Fitting a nanobody to an Acidobacteriota DUF3630 protein

How does a binder grip a surface that is partly greasy, partly charged and partly bare backbone? This site on a DUF3630 domain-containing protein from Acidobacteriota sets a helix beside a loop and neighbouring strands, and any polar group buried there needs a new partner to replace water.

The target sequence: MNSLRRFEILIPLQFNDGTEVSDDLISDALLEIVGEFGALSYYPNSVQGRWTNEDTVYIDRNSKIVIDIQNTPENIQWMRDYKARWKEKLDQLDLWLISYEIDVF

The starting nanobody: QVQLQESGGGLVQAGGSLRLSCAASGNIDSGTLLGWYRQAPGKEREFVAGIILVRTLYADSVKGRFTISRDNAKNTVYLQMNSLKPEDTAVYYCAATPGSRRSGYWGQGTQVTVSS

Folding the sequences together gives this model.
């Protein structure tokens, strides 16, 4: 029996140039995970960082997705592919995806 | 402890409508996906529609035909199914499915049969 693995994904609420990502696009990102795994936890309105360009302060806003799934090579690869697809769709330089093995008591 | 009770299933002709209800007893965290899955004979169970916070999600096969809504005061979620097709025939399950699969809650299921 494979252990569980927790994946944490930050989906930015704005494109790289600061314009807002549409609600439909965010919903599509969530729907892919629900369609594959049948579950998720979702935490909107996260402030992830602050950066400055030419006296303008920018605040990156993110939604956080958390999902616990079987720790299998297939699930890990699916999540890597998900990151790659959504990095492209959201026009990001990078998309934050981490994971780690968990025990659930 | 959460218990989920579905109602509203039945037999309907293609093109018709049905409204499913799911009453929850207990607290469901708003960050948890609450919605509907279906399973047709010989097929895997699939996601249909769900609510997480104020966001609604729909499988591509039902977009534009099904509408999910929630009455927080009654702790009830509804699935309005319009323009029903024979392909929609399945047992429909109400479920609260947080990211942890070990803590999901499922109803008993309600049969929806769409005849041509």

Numbering runs sequentially along each chain, without an antibody scheme. All structures and outcomes here are a model's predictions, untested by experiment. Replacements are always in the binder, and each design is compared with the baseline, the best design so far.

1. Could you tell me whether Y58W+R101K improves affinity for the target? No, predicted affinity drops. Originally, Y58 in CDR2 only grazes target L31, and R101 in CDR3 grazes target D68. With both replaced, the model cannot place the binder reliably, a failure those faint contacts do not explain.

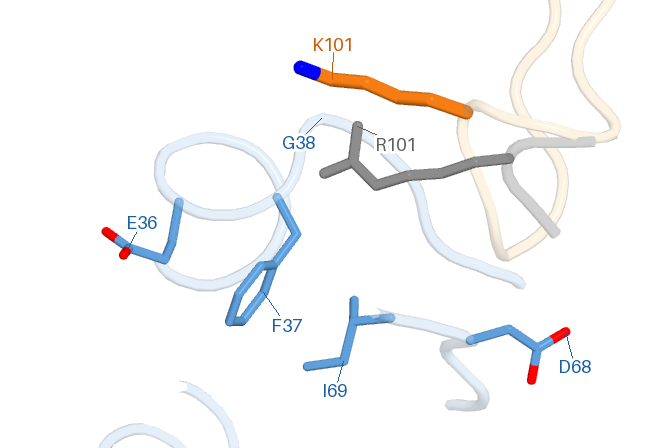
R101K near target F37, G38 and D68, with the old side chain gray, the new one orange and target residues blue. Throughout, dashed lines are the polar contacts of just the one model drawn; the description keeps to bonds found in a majority of the models.

2. Which direction does binding move with Y58R+R102S? Nowhere; predicted binding stays about flat. Position 58 still just brushes target L31, while serine gives up the contacts of R102 with target L4 and V104. Those contacts appear dispensable, and the baseline stays.

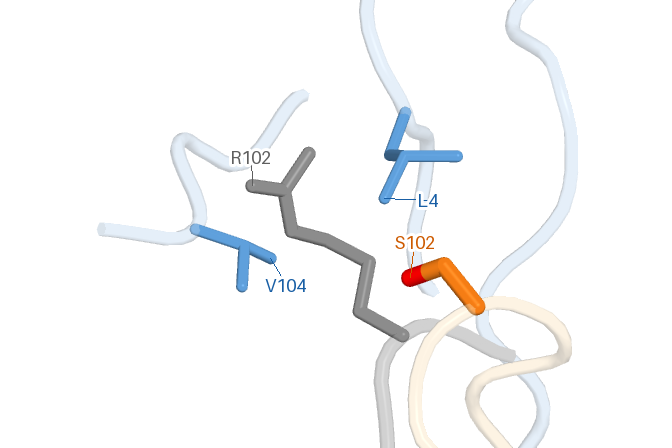
R102S with target L4 and V104.

3. If we make L53D+P98G+G99Y, do we lose affinity? No, we are predicted to gain it, and this becomes the baseline. In CDR3, Y99 adds a ring against target R6, S41, V66 and D68 and a hydrogen bond to target Y43. Position 99 gives up its backbone bond to target L40, but G98 now pairs with the backbone of L40 and S41, plausibly because glycine has the amide hydrogen and flexibility that proline lacks. In CDR2, D53 keeps leucine's contact with target P44 but loses Y42.

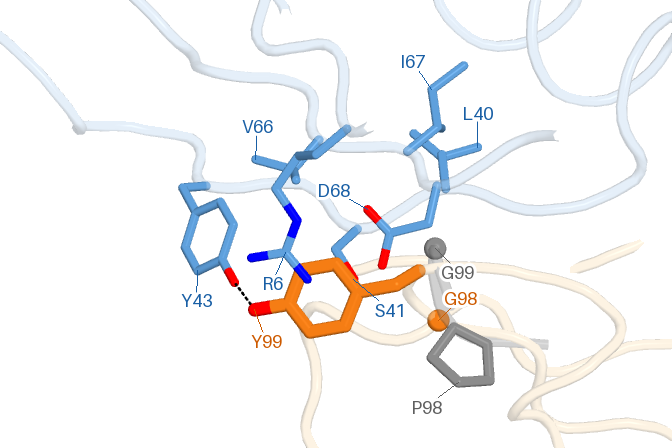
G99Y and P98G with target R6, L40, S41, Y43, V66 and D68.

4. Does R55D+R102N improve binding? No, it makes predicted binding worse. R55 in CDR2 forms a salt bridge with target D23, hydrogen bonds to that residue's backbone and to S27, and leans on I26. Aspartate loses all this and may repel D23. Position 102 sheds only a faint touch on target L4, so 55 is the likelier cause.

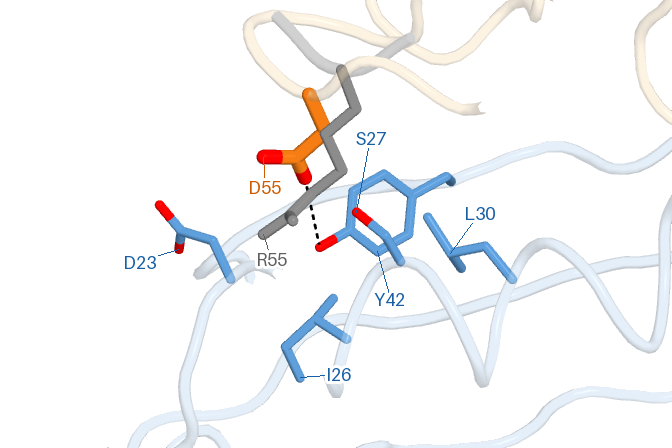
R55D with target D23, I26, S27 and Y42.

5. Would you tell me whether R55H improves affinity? Yes, predicted affinity improves, giving a new baseline. Histidine forfeits the salt bridge but keeps the hydrogen bonds to target S27 and the D23 backbone, and nestles among target D23, I26, S27, L30 and Y42. A compact polar ring seems to suit this partly greasy niche better than a long charged chain.

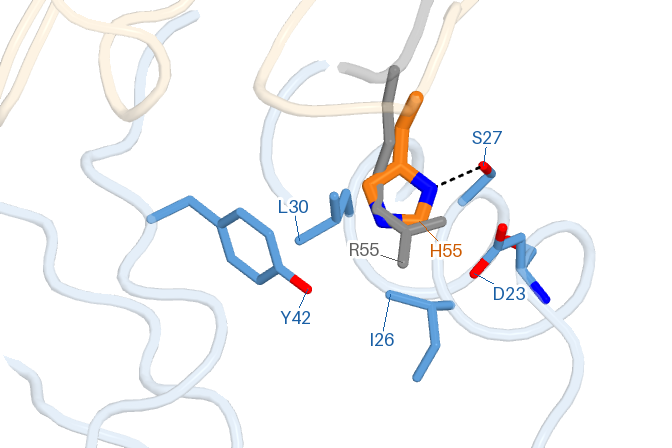
R55H with target D23, I26, S27, L30 and Y42.

6. Which way does binding move with G31N+I52V+Y99F+R101P? Upward in the prediction, and all four carry forward. N31 in CDR1 adds another hydrogen bond to the target Y42 backbone and touches Y43, while binder L33 gains backbone pairing with target L40. V52 keeps isoleucine's contacts, F99 keeps the ring's seat without the bond to Y43, and P101 reaches target A39 as well as G38. No single replacement can take the credit.

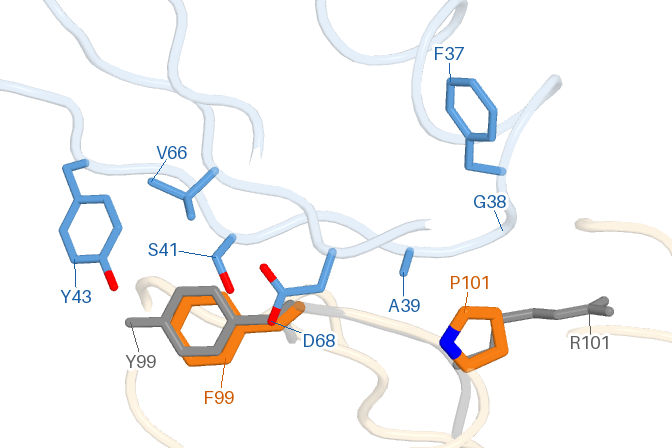
Y99F and R101P with target G38, A39, S41, Y43, V66 and D68.

7. If we make V52I+F99G, do we lose affinity? Yes, predicted affinity falls. Glycine still bonds to the target backbone but vacates the surface over target R6, S41, V66 and D68. I52 keeps target Y42 but loses L40, as does binder L33. The missing ring probably matters, though it is not tested alone.

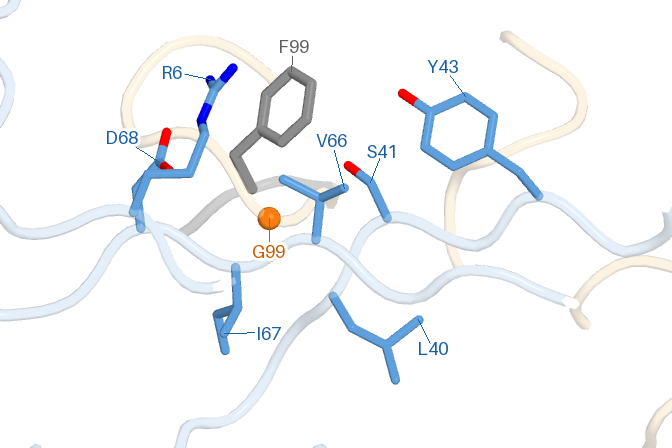
F99G with target R6, L40, S41, V66 and D68.

8. Does N31F+A59S+G98F improve binding? No, modelled binding worsens. F31 still touches target Y43 but lacks asparagine's extra hydrogen bond, and F98 loses glycine's backbone pairing with target L40 and S41. Position 59 skims target L31 either way. Bulk may be prying the loops from the target's backbone, since binder L33 and V52 also lose L40.

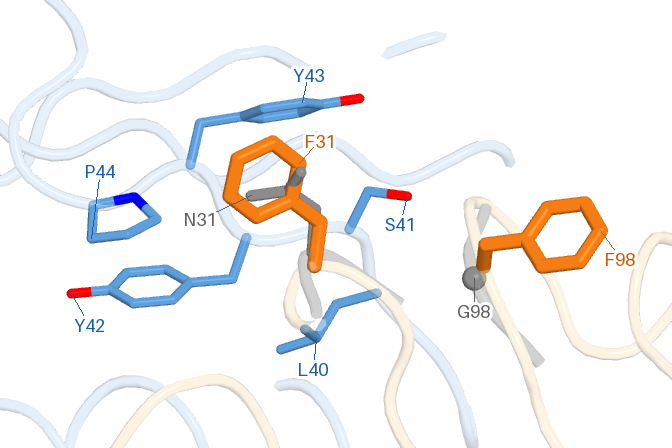
N31F and G98F with target L40, S41, Y42 and Y43.

9. Can you tell me whether L57F+G98P+R102Y improves affinity? No, computed affinity drops. F57 meets the same target helix residues as leucine: S27, L30 and L31. Y102 finds new contacts at target L4, I69 and Q70, but proline at 98 again fails to pair with target L40 and S41, which may outweigh that gain.

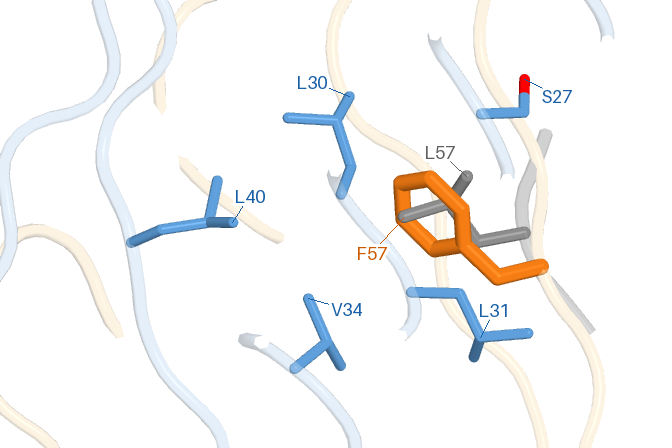
L57F with target S27, L30 and L31.

10. Which direction does binding take with L33F+Y58W? Downward, the model predicts. F33 retains leucine's contacts with target V34 and L40, backbone pairing included, and position 58 remains marginal to target L31. The contacts do not account for the decline.

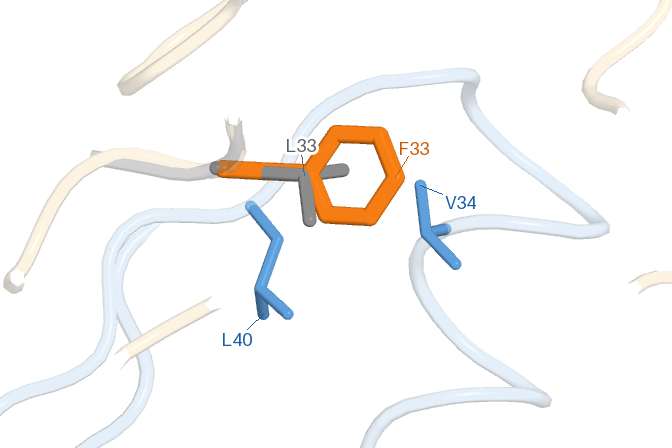
L33F with target V34 and L40.

11. Do we lose affinity if we make D53I+R102Y? Yes, it is predicted to fall. I53 lies against target Y42 and P44, just as aspartate does in the baseline, and Y102 again reaches target L4, I69 and Q70. However, binder L33, F99 and P101 lose side-chain contact with target L40, D68 and G38, respectively. Reaching outward may unsettle the centre.

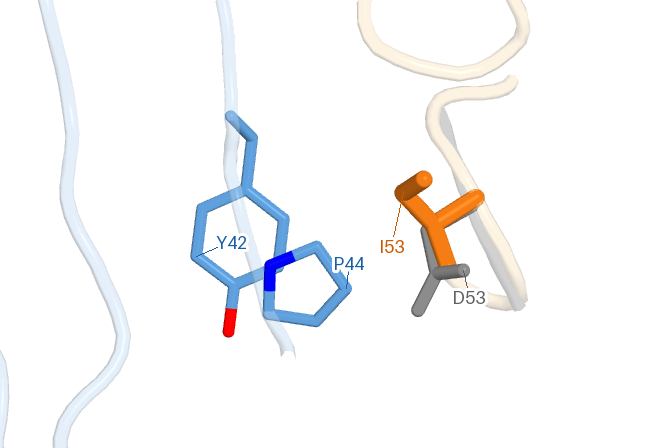
D53I with target Y42 and P44.

12. Does L33V+F99Y+S100W improve binding? No, predicted binding is worse. Y99 restores the hydrogen bond to target Y43, but V33 loses its backbone pairing with target L40, and W100 trades serine's contact with target D68 for L4. Binder N31 and G98 also each lose a bond to the target backbone, so weakened pairing is a plausible cause.

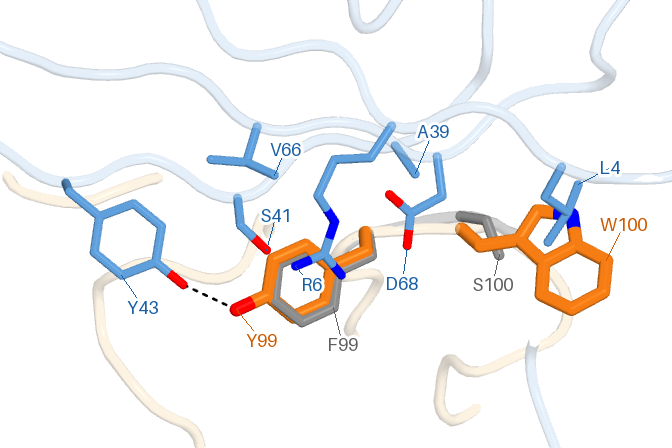
F99Y and S100W with target L4, R6, S41, Y43 and D68.

13. Might you tell me whether F99W improves affinity? No, predicted affinity drops. Tryptophan gains a hydrogen bond to target Y43 but loses contact with R6 and the bond from its backbone to S41. In CDR1, N31 and L33 also lose bonds to the target backbone. The double ring seems too large to sit here without shifting the neighbouring loop.

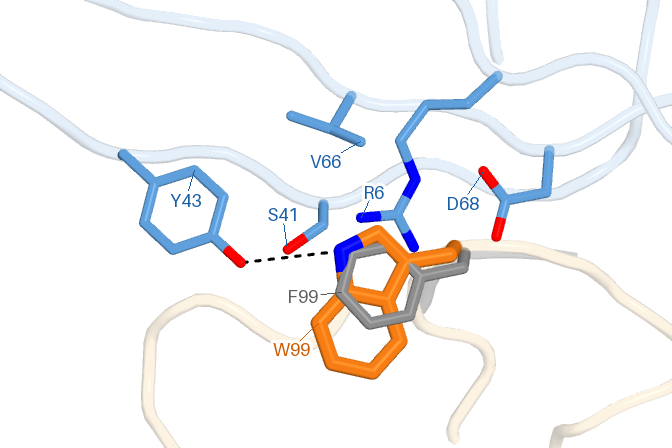
F99W with target R6, S41, Y43, V66 and D68.

14. Where does binding go with N31S+H55Y+G98W? Downward, by prediction. S31 lacks asparagine's extra bond to target Y42. Y55 fills histidine's niche but misses the hydrogen bond to target S27, and W98, like phenylalanine, breaks the pairing with target L40 and S41. Any of these losses could contribute.

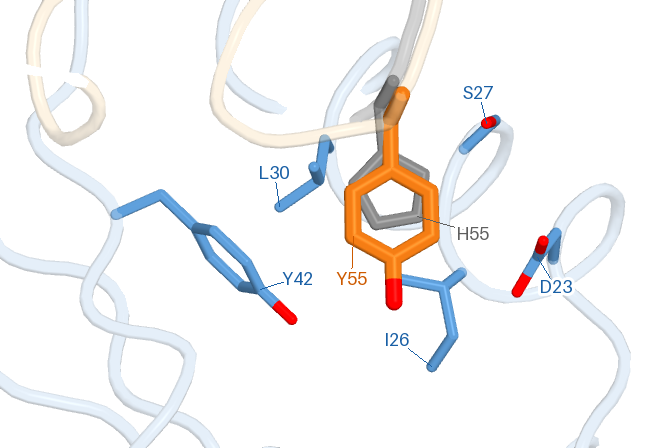
H55Y with target D23, I26, S27, L30 and Y42.

15. If we make S100N+P101F, do we lose affinity? No, the model predicts a gain, and the baseline takes both. Serine simply rests against target D68, whereas the amide-bearing N100 hydrogen bonds to its backbone. F101 covers target G38 and releases A39, which binder L33 now touches. The new bond may help, but its effect is not isolated.

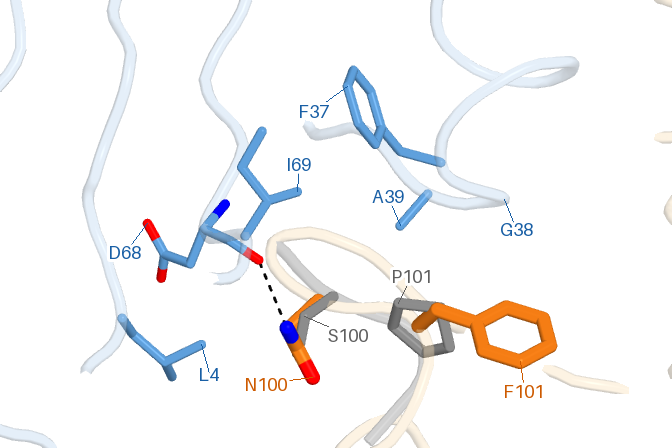
P101F and S100N with target G38, A39 and D68.

16. Does T56N+F101I improve binding? No, it is predicted to be roughly neutral, so the baseline stands. Position 56 loses only a glancing contact with target S27. Isoleucine covers target G38 as phenylalanine does, suggesting that an aromatic ring is not essential there.

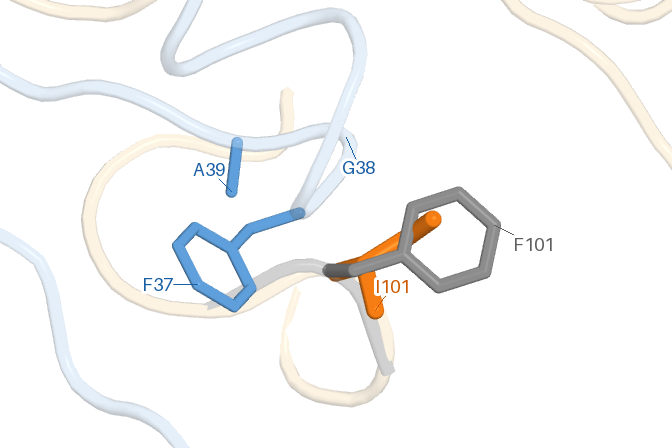
F101I with target F37, G38 and A39.

The best overall is design 15, predicted to bind far better than the start, with a confidently modelled interface. It carries G31N+I52V+L53D+R55H+P98G+G99F+S100N+R101F.

Its sequence: QVQLQESGGGLVQAGGSLRLSCAASGNIDSNTLLGWYRQAPGKEREFVAGIVDVHTLYADSVKGRFTISRDNAKNTVYLQMNSLKPEDTAVYYCAATGFNFRSGYWGQGTQVTVSS

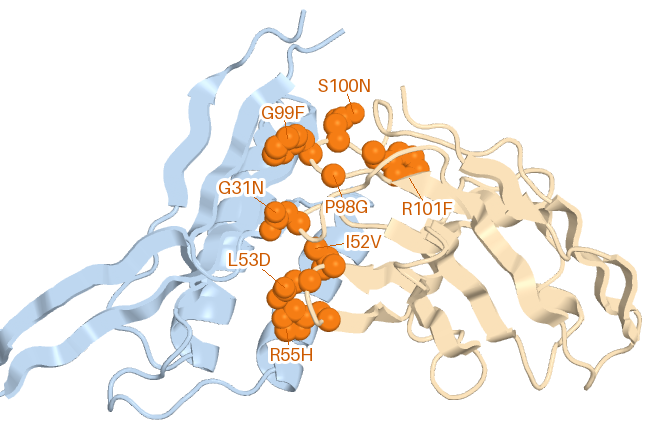
The final complex, with the target pale blue, the binder pale orange and side chains that differ from the start as orange spheres.

So what does this target want? The predictions favor backbone pairing with target L40, Y42 and D68, made by binder L33, G98, N31 and F99. They favor glycine at binder 98, a single aromatic ring at 99 over target R6 and V66, and asparagines at 31 and 100 that bond to the target backbone. Against the target helix, they favor histidine at binder 55, supported by the greasy L33, L57 and framework F47. Framework Y37 and a nonpolar residue at 101 cover target G38.

The predictions disfavor tryptophan or glycine at binder 99, proline or bulky rings at 98, and aspartate at 55, while extra contacts from 102 bring no evident benefit. Only R55H and F99W are tested alone, so the other preferences are inferred from combinations.